Q: The target is an Rrf2 family transcriptional regulator from the Patescibacteria group: MSSLFRVSRRCHDGLVFLGLLAERYGSGAFLTVPQAASSSLSGAGYLEQIVGPLREAGMVEARRGPGGGYRLTRDPRTITIGEIVRLLEGPTALVECQAREGCPQKRGCGSRKMWNTLQGRINETLGTMTLAEIA

The starting binder is a nanobody, numbered sequentially along its chain: QVQLVESGGGLVQAGGSLRLSCAASGSISSFNIMGWYRQAPGKQRELVAAITRNGVADYADSVKGRFTISRDNAKNTVYLQMNSLKPGDTAVYYCNLNQLPGRRLYSYWGQGTQVTVSS

Predicted structure:
């Protein structure tokens, strides 16, 4: 089976991780490192590769020591899926000519115009979805 | 650099209505969400309503059905229509804008506007 869209393992695991944090947000509780690691499909070693970008962006905070772990820095109703995807995937393109400067068919390329339009509509949709909706 | 200017607060009797406005100026990215928080004396600041750039809104349970958030992207202004006000709605209301222009989240807050609901 072919997929029209591919989401990286990091982005998928990041969404799972953030969903766990969103479930706990109202309590103020931290998701402990063992809890986060036991829920990860990639194991504890890859958890930091997921958390790093989120922490650097200020979306997730970490606390060391007993009773520590991870939690969201703001209400999941105010965090869009578009923000999460941008942090974990970076800029995305549906086809190579969107990502490259030199499209061989620059003049009159109707296909590139269609893909740019579709990418724009996807970004708009992701910007209307919140983390609270998937928790 | 984003500046938020709130208006529309005041004193109102229970059952009354108020409309808050908040105009945002400066460098506003396409990945932003605006909203309203409130803080009553001795309580933590709480989310009241949030709205995405495309108009999808979410509300605290305590205000659902009474408050409506909307935004005008041409003016970068967010509104909170508050109907059927109760004394428990008395608080300082803060406008908020969160955005991700690059790889770091920025959160901007207004100075707050007092809403007082008398019985």
């Amino acid at each position: 089976m072919s997929s029209l869209f591919r989401v990286s393992r990091r982005c998928h695991d990041g969404l799972v991780f953030l969903g766990l944090l969103a479930e706990r947000y109202g309590s103020g509780a931290f998701l402990t490192v063992p809890q986060a690691a036991s829920s990860s499909l990639s194991g504890a070693g890859y958890l930091e590769q997921i958390v790093g970008p989120l922490r650097e962006a200020g979306m997730v905070e970490a606390r060391r020591g007993p009773g520590g772990g991870y939690r969201l820095t703001r209400d999941p109703r105010t965090i869009t899926i578009g923000e999460i995807v941008r942090l974990l995937e970076g800029p995305t393109a549906l086809v190579e000519c969107q990502a490259r400067e030199g499209c061989p068919q620059k003049r009159g390329c109707g296909s590139r115009k269609m893909w740019n339009t579709l990418q724009g509509r996807i970004n708009e949709t992701l910007g209307t979805m919140t983390l609270a909706e998937i928790a | 650099q984003v500046q938020l200017v709130e208006s529309g607060g005041g004193l109102v009797q229970a059952g009354g209505s108020l409309r808050l406005s908040c105009a945002a100026s400066g460098s506003i990215s396409s990945f932003n969400i605006m909203g309203w928080y409130r803080q009553a004396p001795g309580k933590q600041r709480e989310l009241v309503a949030a709205i995405t750039r495309n108009g999808v809104a979410d509300y605290a349970d305590s205000v659902k059905g009474r408050f409506t958030i909307s935004r005008d992207n041409a003016k970068n202004t967010v509104y909170l229509q508050m109907n059927s006000l109760k004394p428990g709605d008395t608080a300082v209301y803060y406008c908020n804008l969160n955005q991700l222009p690059g790889r770091r989240l920025y959160s901007y807050w207004g100075q707050g506007t007092q809403v007082t609901v008398s019985s």

A: All structures and binding outcomes here are predictions from modelled complexes, not measurements.

Q: Does swapping the binder's Arg103 to Lys compromise recognition of the target?

A: No, predicted recognition is about the same. In CDR3, Arg103 only grazes the target's Pro53, Glu56, Ala57 and Leu87, and Lys still brushes the last two. The swap keeps a positive charge at a peripheral position, so little seems to be at stake. The starting design remains the reference.

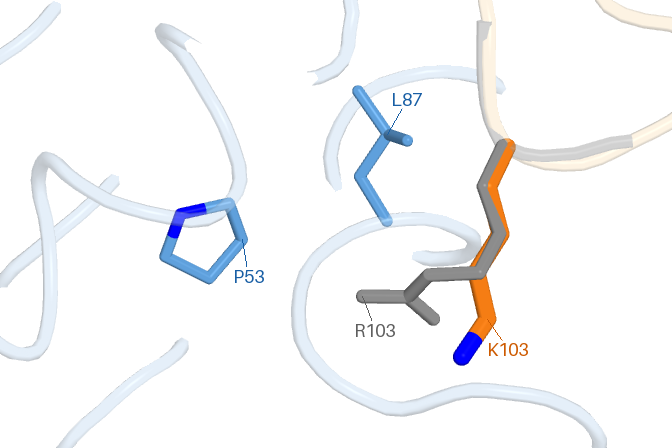
Arg103 to Lys near the target's Pro53 and Leu87, with the old side chain gray, the new one orange and target residues blue. Dashes in these pictures mark polar contacts in a single prediction; the description keeps to bonds found in a majority of the models.

Q: Can you tell me whether Thr52 to Asp in CDR2 improves or worsens binding?

A: It worsens predicted binding sharply. Thr52 rests against the target's Thr128, while the mutant has no reliable pose. A carboxylate is costly to strip of water and may find no compensating partner beside this uncharged residue. Thr52 stays.

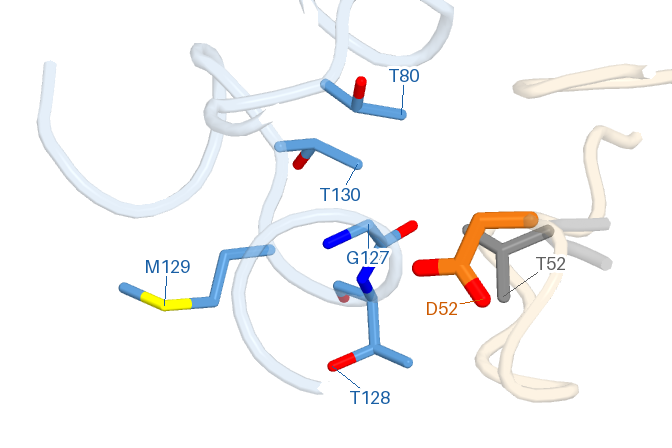
Thr52 to Asp, overlaid on the earlier pose, with the target's Thr80, Gly127, Thr128, Met129 and Thr130.

Q: Tighter or looser binding after Val56 to Lys?

A: Tighter, in the model. Val56 in CDR2 lies against the target's Thr128, whereas the longer, positively charged Lys reaches its Glu133 and forms a salt bridge, the likely source of the gain. The binder's Phe31 and Ile33 also pick up contacts with the target's Gly127 and Thr80, respectively. This mutant becomes the reference.

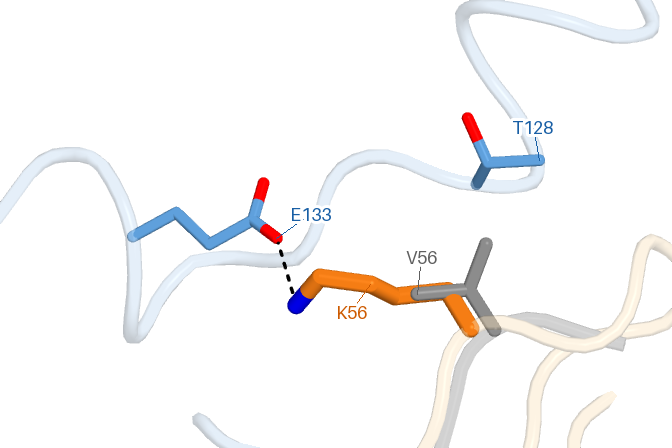
Val56 to Lys with the target's Thr128 and Glu133.

Q: Classify the mutant with Lys56 to Phe, Asp58 to Ala and Pro101 to Ser as affinity-enhancing, affinity-reducing or neutral.

A: Strongly affinity-reducing, by prediction, with no dependable pose. Phe cannot keep the salt bridge to the target's Glu133, Ala shortens a CDR2 side chain that meets its Arg77, and Ser replaces a CDR3 proline that only skims its Arg86. Losing the charge pair is a plausible cause, but the swaps cannot be separated. None is kept.

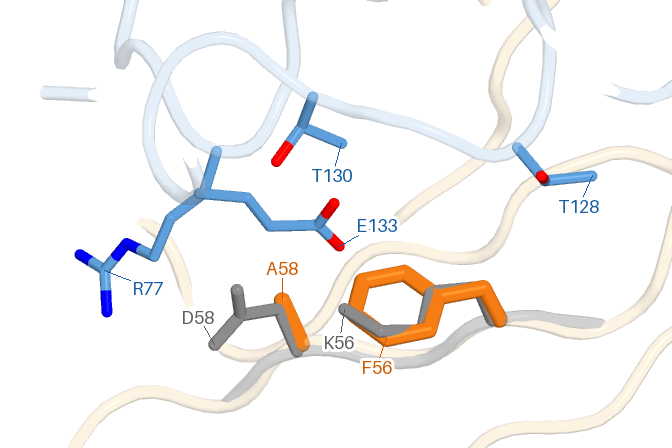
Lys56 to Phe and Asp58 to Ala with the target's Arg77, Thr128, Thr130 and Glu133.

Q: Do Asn54 to Ile, Tyr59 to Thr and Leu105 to Pro together compromise recognition?

A: Yes, predicted recognition suffers badly, and the binder's placement becomes uncertain. In the reference, Asn54 touches the target's Thr128 and the backbone of Tyr59 hydrogen-bonds to its Arg77. Leu105, in CDR3, lies against the target's Arg74 and shares a backbone-to-backbone hydrogen bond with its Ala57. Proline lacks an amide hydrogen and restricts the chain, so it could disrupt that pairing, though the other swaps may contribute. The reference stands.

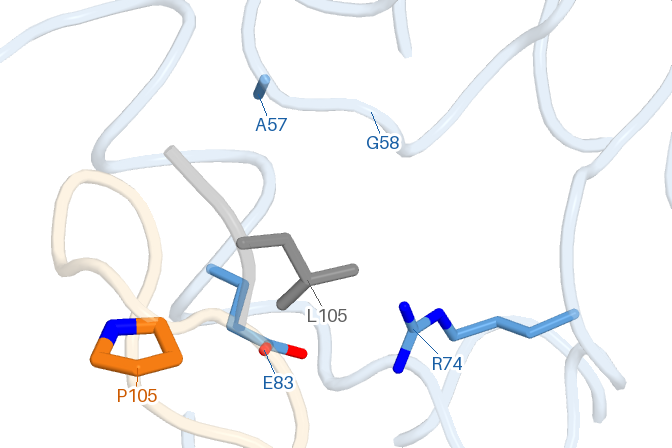
Leu105 to Pro, overlaid on the earlier pose, with the target's Ala57, Gly58, Arg74 and Glu83.

Q: Does combining Asp58 to Ser with Leu105 to Thr improve or worsen binding?

A: It improves predicted binding. Ser58 still meets the target's Arg77, so an acid is evidently not required there. Thr105 gives up the contact with the target's Arg74 but keeps the backbone pairing with its Ala57, and its hydroxyl adds a hydrogen bond to that residue's backbone.

Elsewhere, the binder's Lys56 gains contact with the target's Thr128 as Thr52 draws away from it, and the recently gained contacts of Phe31 and Ile33 disappear. Neither swap can take sole credit, and both enter the reference.

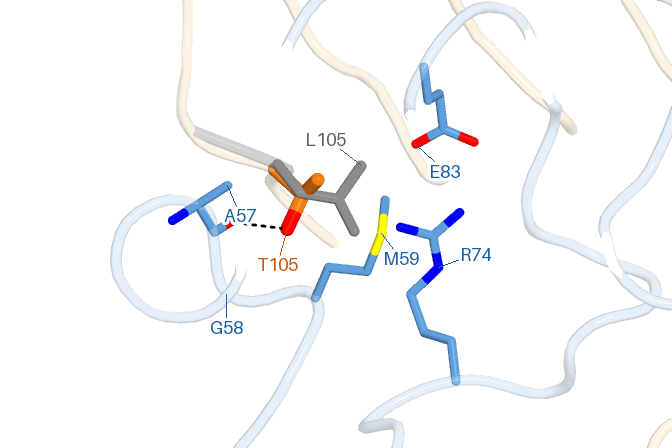
Leu105 to Thr with the target's Ala57, Gly58, Met59, Arg74 and Glu83.

Q: Tighter or looser after Phe31 to Trp, Asn54 to Arg and Tyr59 to Gly?

A: Much looser, the prediction says, with no settled pose. Phe31 in CDR1 sits against the target's Gly82 and Arg86, and Asn54 against its Thr128. Both replacements are larger and might crowd those surfaces. Gly could in principle retain the backbone bond from position 59 to the target's Arg77. The cause is unresolved, and all three are dropped.

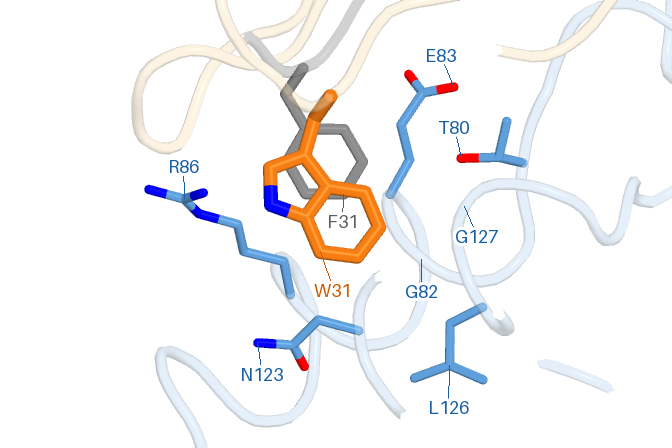
Phe31 to Trp with the target's Thr80, Gly82, Glu83, Arg86, Asn123, Leu126 and Gly127.

Q: How would you classify the affinity of the mutant with Phe31 to Tyr, Thr52 to Leu and Leu100 to Gly?

A: Greatly reduced in the model, which finds no trustworthy arrangement. Leu100 in CDR3 nestles against the target's Glu83, Arg86 and Leu87, and Gly removes that side chain entirely. Tyr adds a hydroxyl to a ring lying by the target's Gly82 and Arg86, while Leu adds bulk where Thr52 brushes its Thr80, Gly127 and Thr128. Any of these could hurt, and the reference is unchanged.

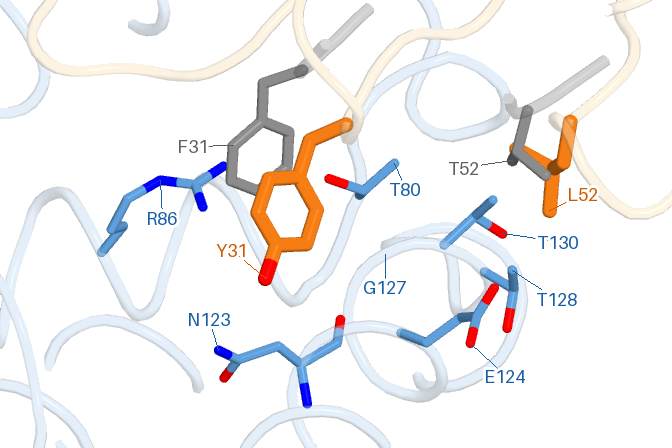
Phe31 to Tyr and Thr52 to Leu with the target's Thr80, Arg86, Asn123, Glu124, Gly127, Thr128 and Thr130.

Q: Does Ala50 to Ile compromise recognition?

A: Yes, severely, according to the prediction. Ala50 in CDR2 makes only glancing contact with the target's Arg77 and Thr78, yet with Ile no convincing complex emerges. Light contact need not mean spare room, and a larger, branched side chain probably does not fit. Ala50 stays.

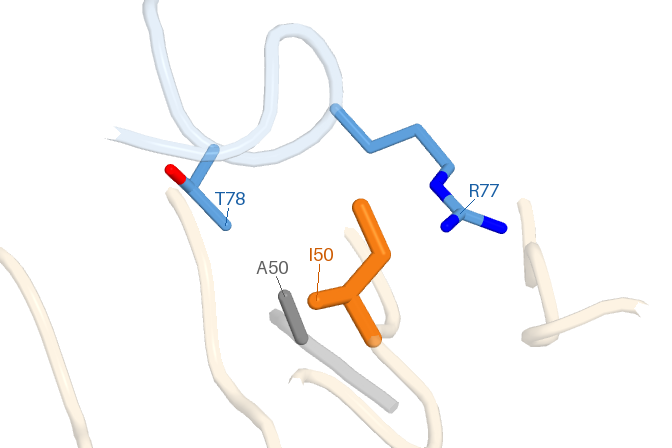
Ala50 to Ile with the target's Arg77 and Thr78.

Q: Can you tell me whether Ile33 to Trp improves or worsens binding?

A: It worsens modelled binding greatly. Ile33 in CDR1 leans on the target's Thr78, and the mutant cannot be placed with confidence. The rigid indole is likely too large for a spot that a compact side chain already reaches. The swap is discarded.

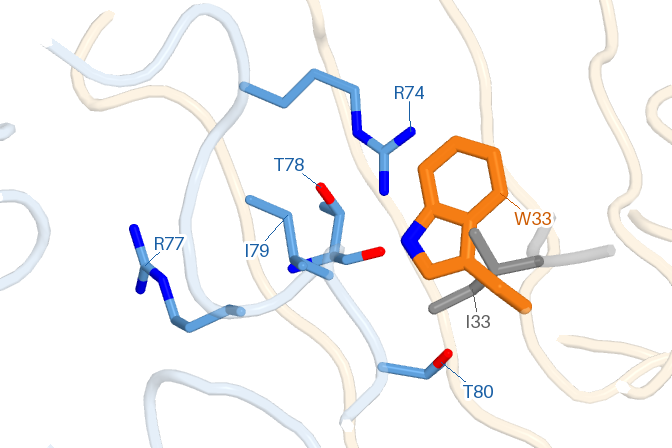
Ile33 to Trp with the target's Arg74, Arg77, Thr78, Ile79 and Thr80.

Q: Tighter or looser with Tyr59 to Gly alone?

A: Neither, really, in the prediction. The hydrogen bond to the target's Arg77 comes from the binder's backbone and survives without the ring, while the binder's Thr52 regains contact with the target's Thr128. This suggests that the earlier mutant containing Gly59 suffered mainly from Trp31, Arg54 or the combination. The reference keeps Tyr59.

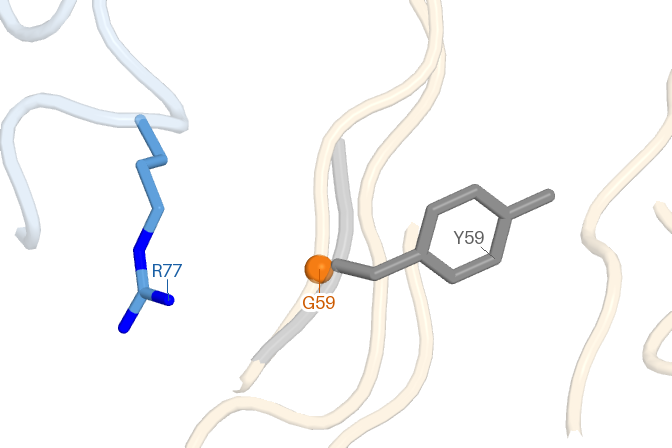
Tyr59 to Gly with the target's Arg77.

Q: Is Pro101 to Arg affinity-enhancing, affinity-reducing or neutral?

A: Affinity-enhancing, as computed. Pro101 has a backbone hydrogen bond to the target's Arg86, whereas Arg101 makes no lasting contact with the target, so the contacts do not explain the gain. Removing proline may let CDR3 settle differently, but that is conjecture. Arg101 joins the reference.

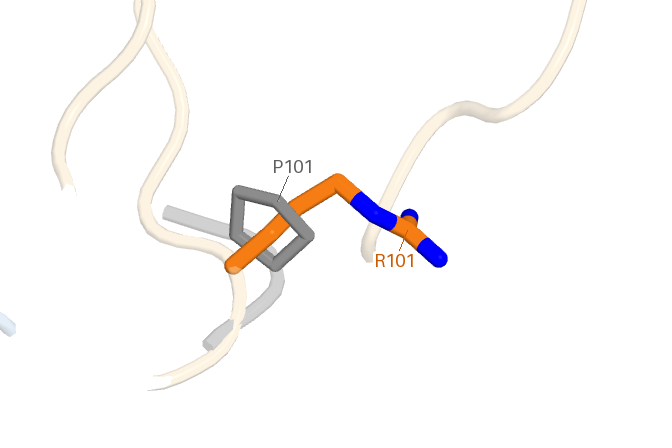
Pro101 to Arg, with no target residue close enough to be drawn.

Q: Do Phe31 to Ile, Ile33 to Thr and Thr105 to Val compromise recognition?

A: No, predicted recognition improves. Ile31 lies against the target's Glu83 and Arg86, where Phe touched its Gly82. Thr33 keeps the contact with the target's Thr78 and adds a hydrogen bond to its backbone, which Ile's side chain cannot offer. Val105 loses the hydroxyl bond to the target's Ala57 but retains the backbone pairing and restores contact with its Arg74.

In CDR2, Thr52 now meets the target's Thr80 and hydrogen-bonds to the backbone of its Gly127, which the binder's Asn54 also touches. Smaller CDR1 side chains may allow a closer approach, though no swap is isolated here. This mutant is the new reference.

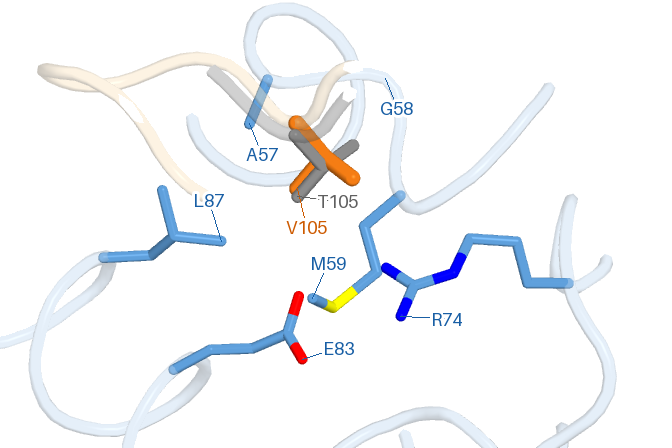
Thr105 to Val with the target's Ala57, Gly58, Met59, Arg74, Glu83 and Leu87.

Q: Do Thr33 to Asn, Ala50 to Trp and Arg103 to Val improve or worsen binding?

A: They worsen predicted binding considerably. Asn33 leaves the target's Thr78 to hydrogen-bond with its Glu83, and Trp50 takes over both the contact and the backbone bond at Thr78. Val103 stays peripheral, like Arg. Meanwhile, the binder's Leu100 loses the target's Glu83, and Val105 loses its Arg74.

New hydrogen bonds need not mean a better fit. Bulk at position 50 is a suspect, given the Ile result, but the blame may be shared. None is retained.

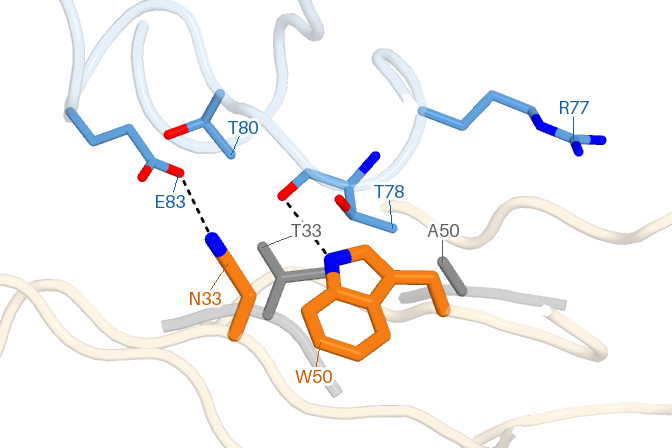
Thr33 to Asn and Ala50 to Trp with the target's Arg77, Thr78, Thr80 and Glu83.

Q: Tighter or looser after Arg103 to Lys in the current reference?

A: Neither, as modelled. Both side chains merely skim the target's Ala57 and Leu87, so this edge position again seems indifferent to which positive residue it carries. Arg103 stays.

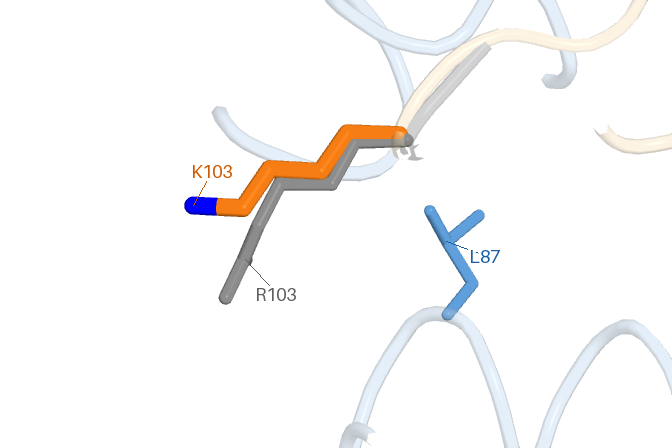
Arg103 to Lys with the target's Leu87.

Q: Classify Val105 to Thr by its effect on affinity.

A: Neutral, by prediction. Thr trades Val's contact with the target's Arg74 for a side-chain hydrogen bond to the backbone of its Ala57, and these similarly shaped residues both keep the backbone pairing. The earlier three-swap gain therefore probably owes more to Ile31, Thr33 or both than to Val105. The reference keeps Val.

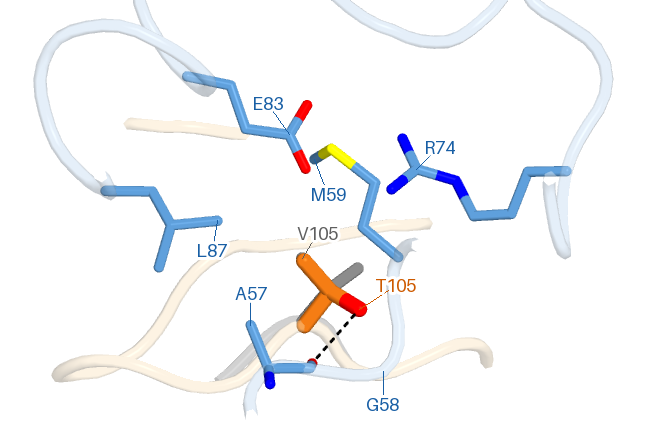
Val105 to Thr with the target's Ala57, Gly58, Met59, Arg74, Glu83 and Leu87.

Q: Does Leu100 to Phe compromise recognition?

A: Yes, predicted recognition falls steeply. Phe still touches the target's Glu83 and Arg86 but misses its Leu87. The binder's Ile31 loses the target's Glu83 and Arg86, and Thr52 loses its Thr80. New hydrogen bonds from the binder's Asn32 to the target's Thr80 and Glu83 do not compensate. The flat ring seems to shift the interface away from the fit that Leu allows, so Leu100 stays.

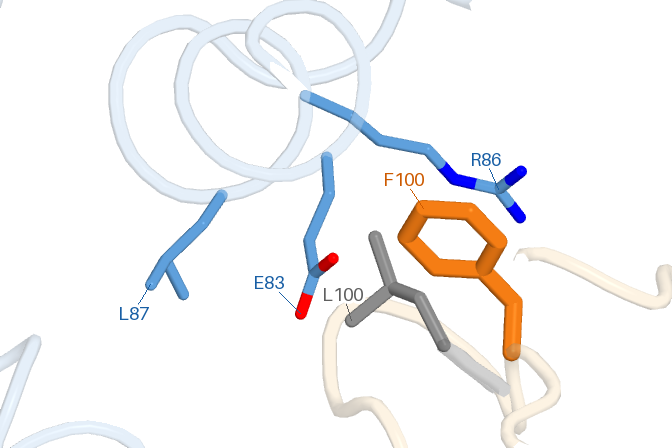
Leu100 to Phe with the target's Glu83, Arg86 and Leu87.

Q: Which design is best overall?

A: The current reference, which carries Phe31 to Ile, Ile33 to Thr, Val56 to Lys, Asp58 to Ser, Pro101 to Arg and Leu105 to Val. It is predicted to bind far better than the start, with a confidently modelled interface.

Its sequence is: QVQLVESGGGLVQAGGSLRLSCAASGSISSINTMGWYRQAPGKQRELVAAITRNGKASYADSVKGRFTISRDNAKNTVYLQMNSLKPGDTAVYYCNLNQLRGRRVYSYWGQGTQVTVSS

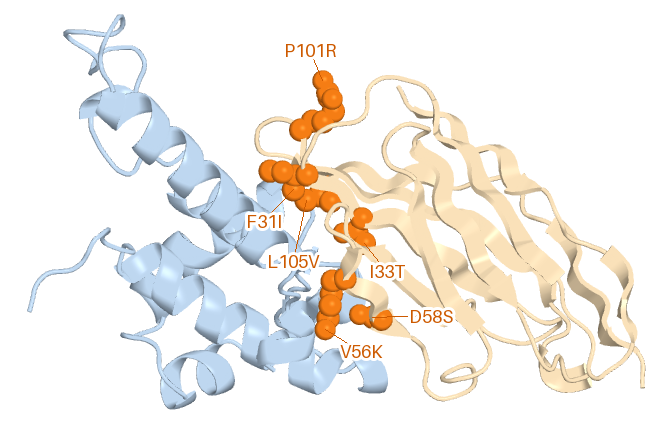
The final complex, with the target pale blue, the binder pale orange and side chains that differ from the start as orange spheres.

Q: What does this target want from a binder?

A: The predictions favor compact aliphatic side chains, Leu100 and Ile31, against the target's Glu83 and Arg86, with Leu100 also reaching its Leu87. Around the target's Arg77 and Thr78, they favor the small Thr33, Ala50 and Ser58, alongside framework Leu47. The uncharged, polar Thr52 and Asn54 suit the target's Gly127 and its surroundings, and a positive Lys56 pairs with its Glu133.

The binder's position 105 does well with Val or Thr, keeping the backbone bond to the target's Ala57, while Asn98 rests against the target's Arg74. Position 59 works through its backbone, position 103 accepts Arg or Lys, and Arg101 is favored for reasons the contacts leave open.

The single swaps argue against Trp at the binder's position 33, Ile at 50, Asp at 52 and Phe at 100. More tentatively, since these appear only in combinations, the predictions discourage enlarging Phe31 or Asn54, losing the charge at 56, Gly at 100 and Pro at 105.